Target, a type II toxin-antitoxin RelE/ParE family toxin from Endomicrobium trichonymphae: MRIFKTKRFGKLARKASITDTALKEAAGQVENFTDLGGDVYKLRFARDGEGKSGGYRFILFFRQGDKLILKYLFSKSNRANIKDDELKEFKDDAKTMLSLTNEQIEVQKKLCYLKELL

Starting design, an 81-residue minibinder: DEDEDEDEFIDSLENLNIKVMQKVDDKNFDPKKVGELLEKLFKQLENKFKGKVNVKDLEKYMQKAKDEIKKYIQEKEKKKQ

Structure prediction before any mutation:
Amino acid sequence: MRIFKTKRFGKLARKASITDTALKEAAGQVENFTDLGGDVYKLRFARDGEGKSGGYRFILFFRQGDKLILKYLFSKSNRANIKDDELKEFKDDAKTMLSLTNEQIEVQKKLCYLKELL
Amino acid sequence: DEDEDEDEFIDSLENLNIKVMQKVDDKNFDPKKVGELLEKLFKQLENKFKGKVNVKDLEKYMQKAKDEIKKYIQEKEKKKQ
């Protein structure tokens, strides 16, 4: 399975001091994903000593046996959840981004719009 | 938040780039229609973020994305021949 982060996600993760190693580990724990529909998932990411209500939430696009795209993250202290209109936009984005061909992915990586977690 | 506006702009630009590439890969690819779509979508994006993102950065990001799409179009036209 190929794992990617968007440029926006990368910037947000860097601000939150979340490493690519931690992201790759979290992305491998599919059993912890909350299905929001339309290949969009939410993942709770807690730092050391943080409970379920602390830490971060990831929004990601995932298709089993194909690819995973880390799209957005937020701190529970800053917002409780995403809005319904935001979720609708994420579902449209997931349809678009999960349909990327390998050739199209290479263009997105060249533009630094996607970064692959190896 | 200027950082949030810039982040949103980059995310939108990424999605636009993908949509144009998908049109280029369409079996019914028409270079004129894709060129018109490119111009339309980039104009819409520029208008949406004008005043929210630094003008210099907006032009820089837009030009870089346009250049890569044009290369993609040229490569696909080459392979058709």

The site is mostly helical. Binder helix 1 runs from a basic patch (target K7, R8, K11, K15 and K71) to a mixed polar and nonpolar surface (target D93, T96, L100, Q104, V107, Q108 and Y113). Binder helix 3 meets target E103, V107, K110 and L111.

All structures and effects on binding here are computed, so they are plausible estimates rather than measurements. Each round makes substitutions in the parent sequence, the best binder so far.

## Round 1

M21→Q and D25→G alter helix 1, where M21 rests against target Q104, V107 and Q108, and D25 hydrogen-bonds to target Q104. The result is a large predicted loss, with no reliable placement of the binder. Glycine removes a hydrogen-bonding side chain and may loosen the helix, though the two substitutions are not tested separately.

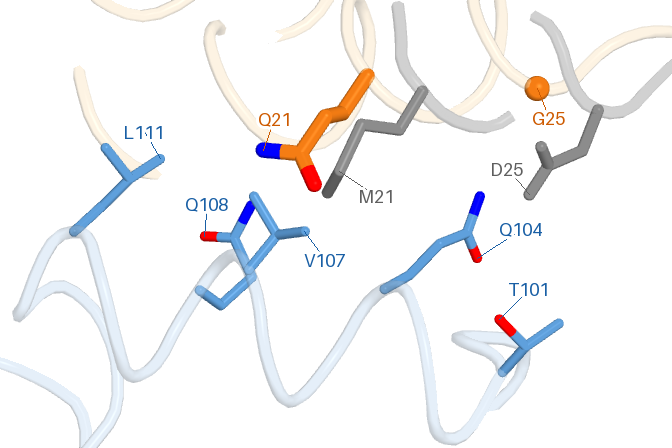
M21→Q and D25→G near target Q104, V107 and Q108, with old side chains gray, new ones orange and target residues blue. Dashes in these pictures mark polar contacts in a single prediction; a bond that most other predictions lack is treated as absent in the text.

## Round 2

I10→D replaces a side chain lying against target K7, while M21→S and D25→G revisit the contacts around target Q104. This variant greatly underperforms in silico, and its binding mode is uncertain. Losing nonpolar surface at separate points along helix 1 plausibly adds to the cost of glycine.

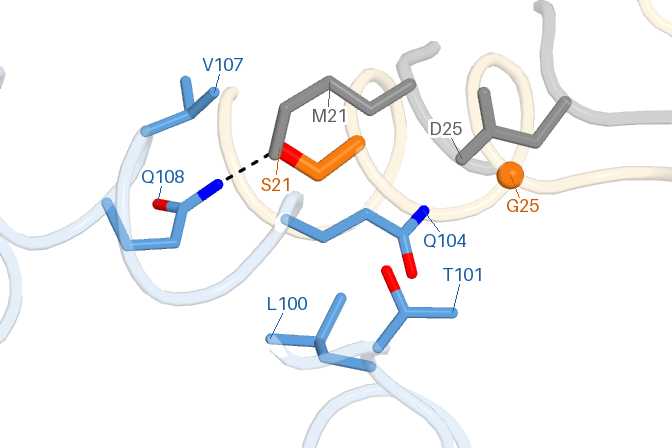
M21→S and D25→G beside target Q104, V107 and Q108.

## Round 3

The substitutions are D7→N, E14→Q and M21→Q. D7 touches target R8 and forms a salt bridge with target K11, E14 leans on target Y113, and M21 covers target Q104, V107 and Q108.

Predicted affinity is essentially unchanged, and the parent sequence stays. Q14 and Q21 both hydrogen-bond to target Q108, and Q14 also reaches the backbone of target Y113. These additions may be offset at target K11, which loses its salt bridges to binder positions 3 and 7.

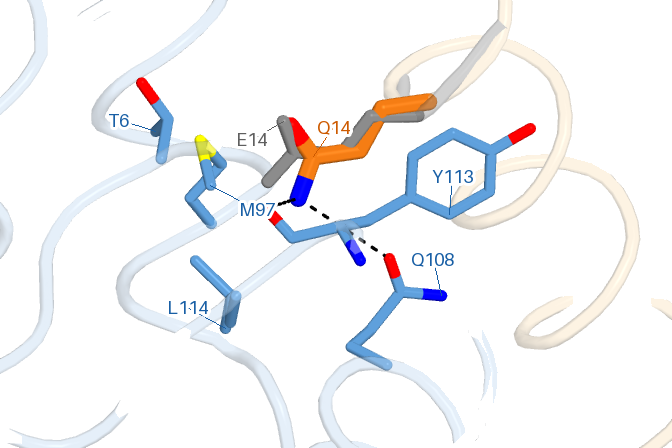
E14→Q with target M97, Q108 and Y113.

## Round 4

D11→Y, N17→Y, I18→M and M21→L all fall on helix 1. D11 touches target R8 and pairs with target K71, while N17 only grazes the site. I18 sits against target T96, L100 and Q108, and M21 against target Q104, V107 and Q108.

The variant is inferior by the score. Y17 gains contact with target Q108, L111 and Y113, but M18 shifts to target T96 and M97, and L21 hardly reaches the surface. Lost salt bridges from binder positions 3 and 11, and the lost D25 hydrogen bond, may outweigh the new packing.

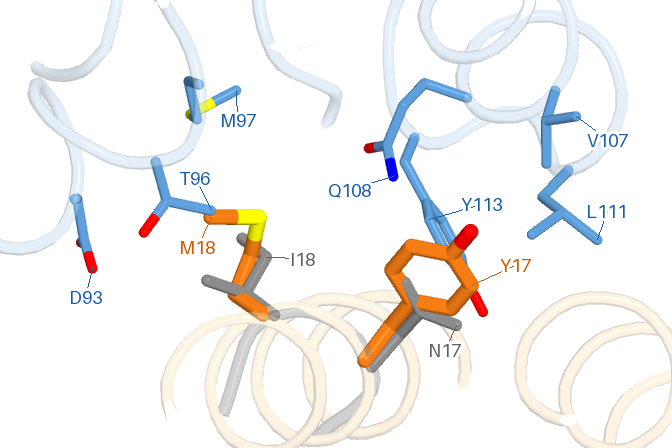
I18→M and N17→Y near target T96, M97, L111 and Y113, with the old binder laid onto the new pose.

## Round 5

D3→E and N17→M accompany E14→Q and M21→Q. D3 pairs with target K11 and K15, and N17 skims the surface near target L111. E14 and M21 have their starting contacts around target Y113 and V107, respectively.

The combination is expected to enhance affinity and becomes the parent sequence. E3 keeps the salt bridges, and M17 settles against target L111 and Y113. Both glutamines hydrogen-bond to target Q108, and Q21 also bonds to the backbone of target Q104. Round 3 shares these glutamines, so the difference probably lies in methionine's nonpolar reach, the longer E3 or the retained D7.

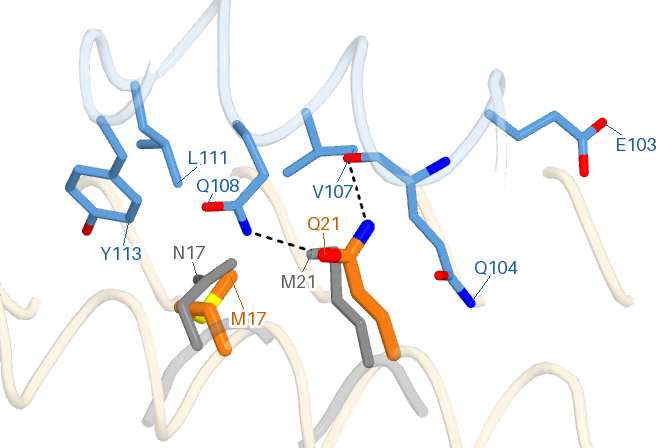
M21→Q and N17→M against target Q104, Q108, L111 and Y113.

## Round 6

E3→A removes the partner of target K11 and K15, L13→F changes a contact with target Y113, and Y72→L replaces a helix 3 ring lying on target E103 and V107. Together they give a predicted loss. F13 still meets target Y113, but A3 has no stable partner and L72 retains only target V107. Poorer charge pairing and reduced helix 3 coverage are both likely contributors.

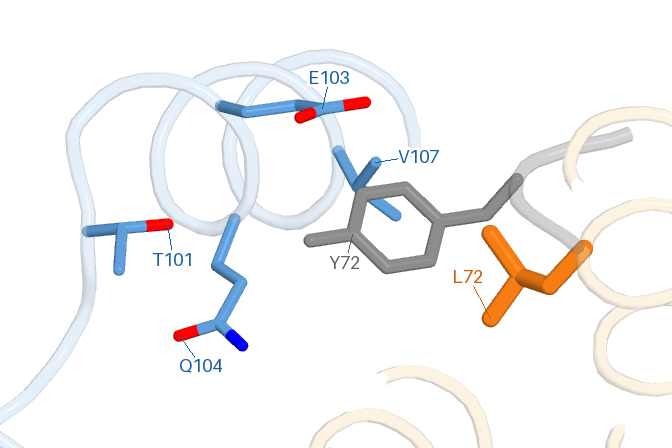
Y72→L near target E103 and V107.

## Round 7

This round combines L13→E, K48→D and E68→Q. L13 touches target Y113, K48 on helix 2 has no regular target partner, and E68 on helix 3 lies against target K110 and L111.

The variant outperforms the parent sequence in silico and replaces it. E13 and Q68 both hydrogen-bond to target Y113, and D11 pairs with target K71. Tyrosine offers a hydroxyl as well as a ring, which may explain why polar neighbors suit it. Any contribution from D48 is not evident in the contacts.

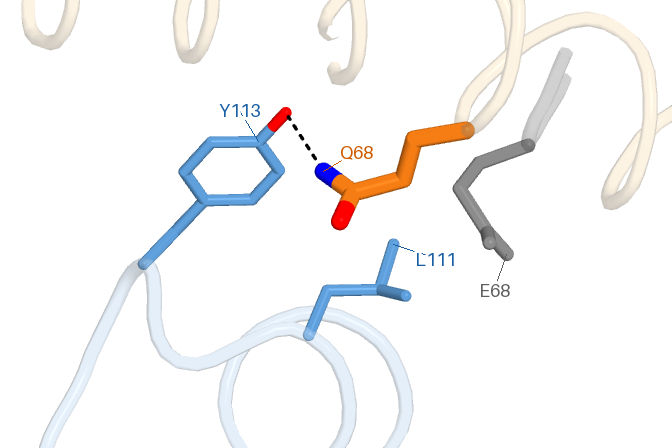
E68→Q beside target L111 and Y113, with the old binder laid onto the new pose.

## Round 8

D7→N and E8→L remove adjacent negative charges from helix 1. D7 contacts target R8 and pairs with target K11, whereas E8 only brushes target R8.

The pair is superior by the score and is carried forward. N7 and L8 both lie against target R8, and binder D1 picks up a salt bridge to target K15. Packing along the long arginine side chain may compensate for the salt bridge lost at position 7.

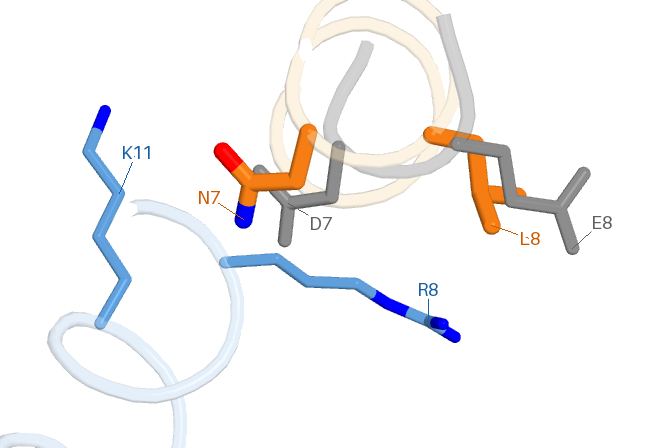
D7→N and E8→L with target R8 and K11.

## Round 9

D1→W and E3→Y put aromatic rings in place of the N-terminal acids paired with target K15, while M17→H changes the contact with target L111 and Y113. The set is expected to reduce affinity sharply, and no dependable complex emerges. Neither ring can replace a salt bridge, and histidine may fit the nonpolar patch less well than flexible methionine.

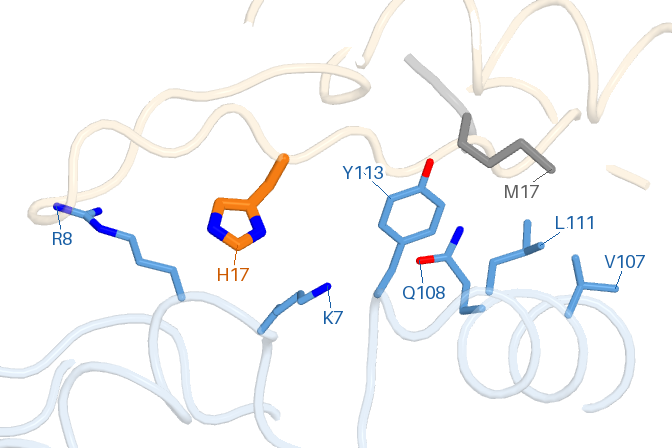
M17→H near target L111 and Y113, with the variant laid onto the earlier design's pose.

## Round 10

E3→D shortens a partner of target K15, N7→Q lengthens a neighbor of target R8, and I69→N changes a helix 3 residue that scarcely reaches target Y113. The variant underperforms in silico.

D3 keeps its salt bridge and Q7 extends to target L12, but binder D1 and E4 lose their pairings with target K15 and R8. N69 makes no lasting contact. Asparagine might also destabilize helix 3, which the interface contacts cannot show.

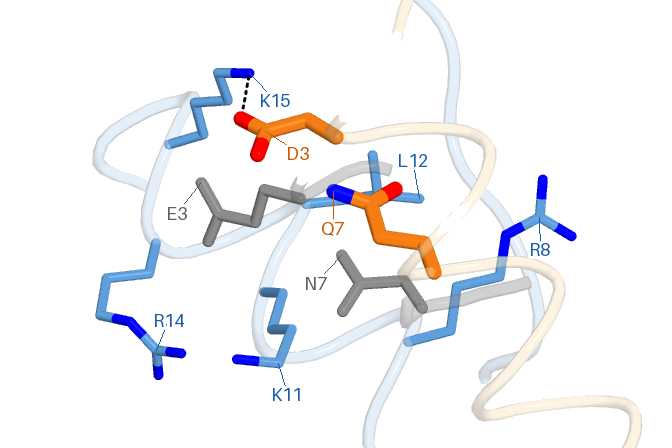
N7→Q and E3→D alongside target R8, L12 and K15.

## Round 11

P31→D and G35→L on helix 2 join E75→I on helix 3. None of the old residues touches the target consistently. A predicted gain follows, making this the new parent sequence.

I75 now rests on target K110 and L111, plausibly extending the nonpolar interface, and Q68 adds a hydrogen bond to the backbone of target L111. D31 and L35 remain without target partners, though replacing proline and glycine could help the binder's own fold.

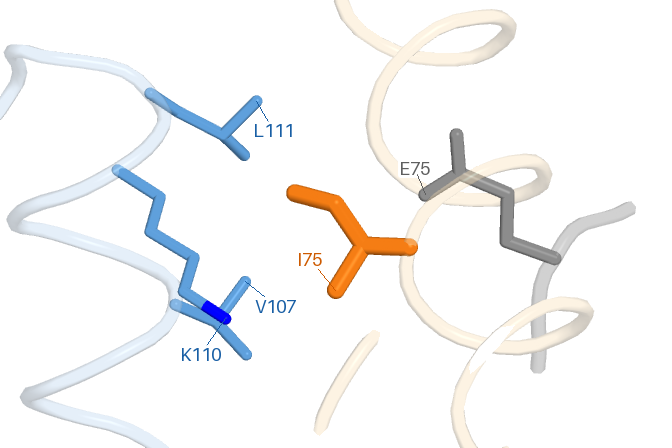
E75→I near target V107, K110 and L111, with the old binder laid onto the new pose.

## Round 12

I10→D, D11→Q, E13→Y and Y72→P span both contacting helices. I10 touches target K7, D11 pairs with target R8 and K71, E13 hydrogen-bonds to target Y113, and Y72 lies on target V107.

By the score the variant is far inferior, and its position on the target is unresolved. Proline probably disrupts helix 3 while helix 1 gives up salt bridges and packing, so no single cause can be assigned.

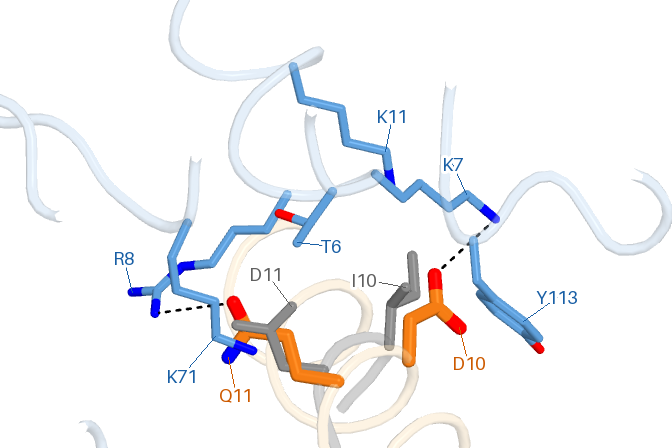
D11→Q and I10→D near target K7, R8 and K71.

## Round 13

I18→V trims the side chain against target T96 and L100. K79→A removes a helix 3 lysine that pairs with target E103 but lies near the positive target K110.

The variant is about level in silico and is not kept. V18 holds the same partners, suggesting that a smaller branched residue suffices. A79 has no persistent contact, and losing an attraction together with a repulsion may roughly cancel.

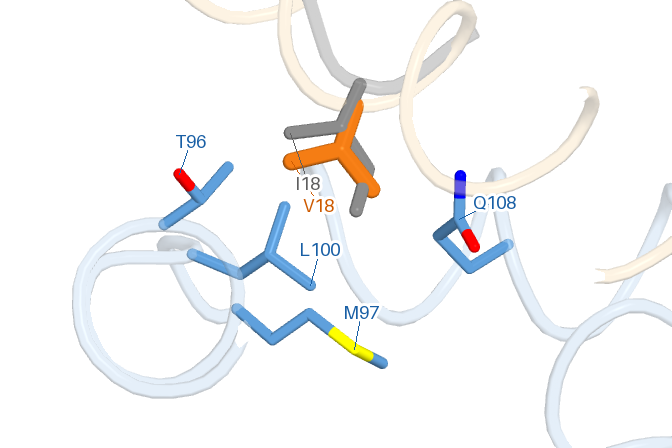
I18→V against target T96 and L100.

## Round 14

I18→V, at target T96 and L100, now comes with Q22→I and Q74→E. Q22 lightly touches target T96 and Q104, and Q74 on helix 3 has no stable target partner.

The predicted loss is large, leaving no trustworthy pose. Since valine is tolerated in round 13, suspicion falls on the other substitutions or the combination. The old contacts do not explain a loss of this size.

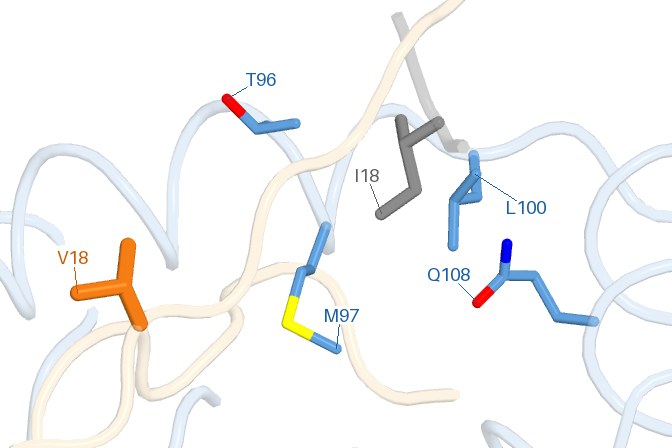
I18→V near target T96 and L100, with the variant laid onto the earlier design's pose.

## Round 15

Helix 1 receives L8→I, E13→M, Q14→K and I18→V. L8 touches target R8, E13 and Q14 hydrogen-bond to target Y113, Q14 also bonds to target Q108, and I18 meets target T96 and L100.

The variant underperforms by a wide margin in silico. V18 keeps its partners, but I8 disengages and the hydrogen bonds from positions 13 and 14 vanish. K14 pairs with target D93 while approaching the like charge of target K71, and binder N15 loses its bond to target D93. The new salt bridge probably cannot make up for this disrupted polar network.

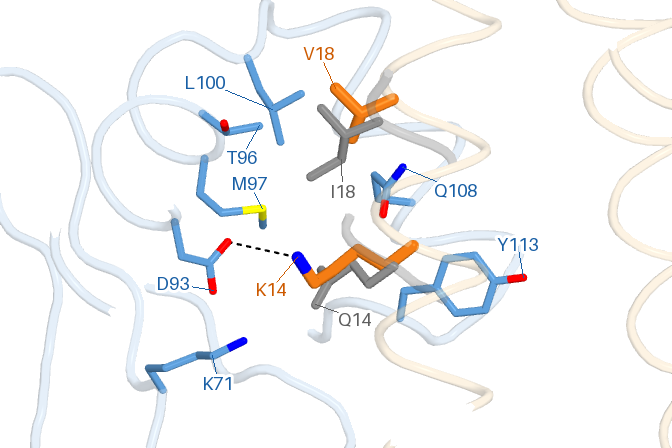
Q14→K and I18→V among target K71, D93, T96, L100 and Y113.

## Round 16

Q14→V replaces a hydrogen-bond partner of target Q108 and Y113, I18→S changes the contact with target T96 and L100, and K79→R keeps a positive charge near target E103. Affinity is expected to fall steeply, and the binder cannot be placed with confidence. Valine's side chain cannot hydrogen-bond and serine offers little nonpolar surface, making these likelier causes than the conservative arginine.

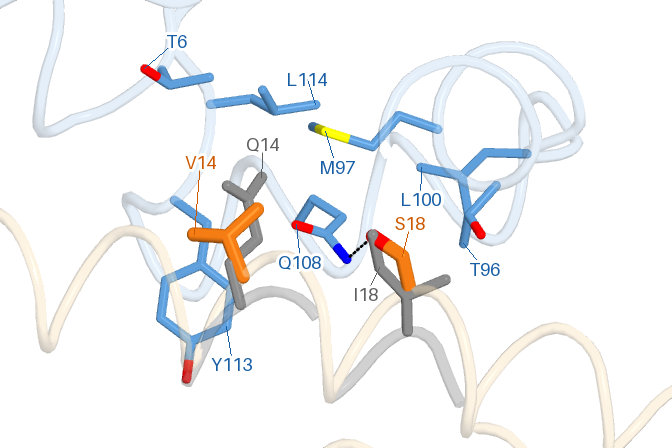
Q14→V and I18→S near target T96, L100, Q108 and Y113.

## Final design and what the predictions favor

The best design comes from round 11 and also carries the substitutions of rounds 5, 7 and 8. It far outperforms the start in silico, with a confidently predicted interface.

Final sequence: DEEEDENLFIDSEQNLMIKVQQKVDDKNFDDKKVLELLEKLFKQLENDFKGKVNVKDLEKYMQKAKDQIKKYIQIKEKKKQ

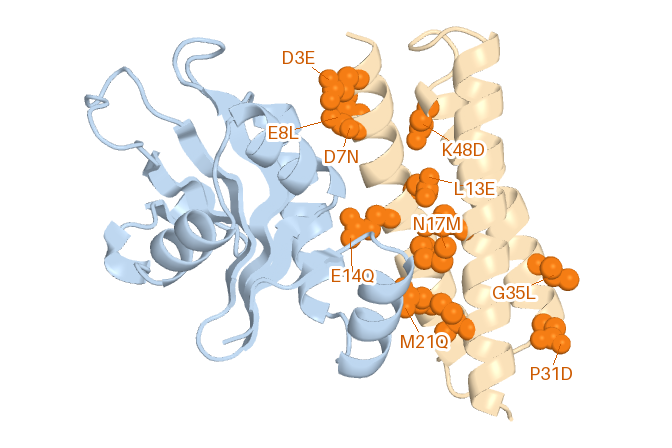
The final complex, with the target pale blue, the binder pale orange and side chains that differ from the start as orange spheres.

Because substitutions come in groups, preferences at single positions are inferences. At the target's basic patch, the predictions favor a mix of charge pairing and packing. Binder E3, E4 and D11 supply salt bridges, while N7, L8 and I10 lie against target R8 or K7.

Further along helix 1, they favor glutamines at 14 and 21 to hydrogen-bond with target Q108, methionine at 17 against target L111 and Y113, and isoleucine or valine at 18 against target T96 and L100. Binder N15 and D25 add hydrogen bonds on either side. Target Y113 appears to suit polar partners at binder positions 13 and 68, and binder Y72 and I75 cover target V107, K110 and L111.

The predictions argue against glycine or proline within the contacting helices, removing the acids at binder positions 3 and 11, aspartate at 10, lysine or valine at 14, and a small polar side chain at 18.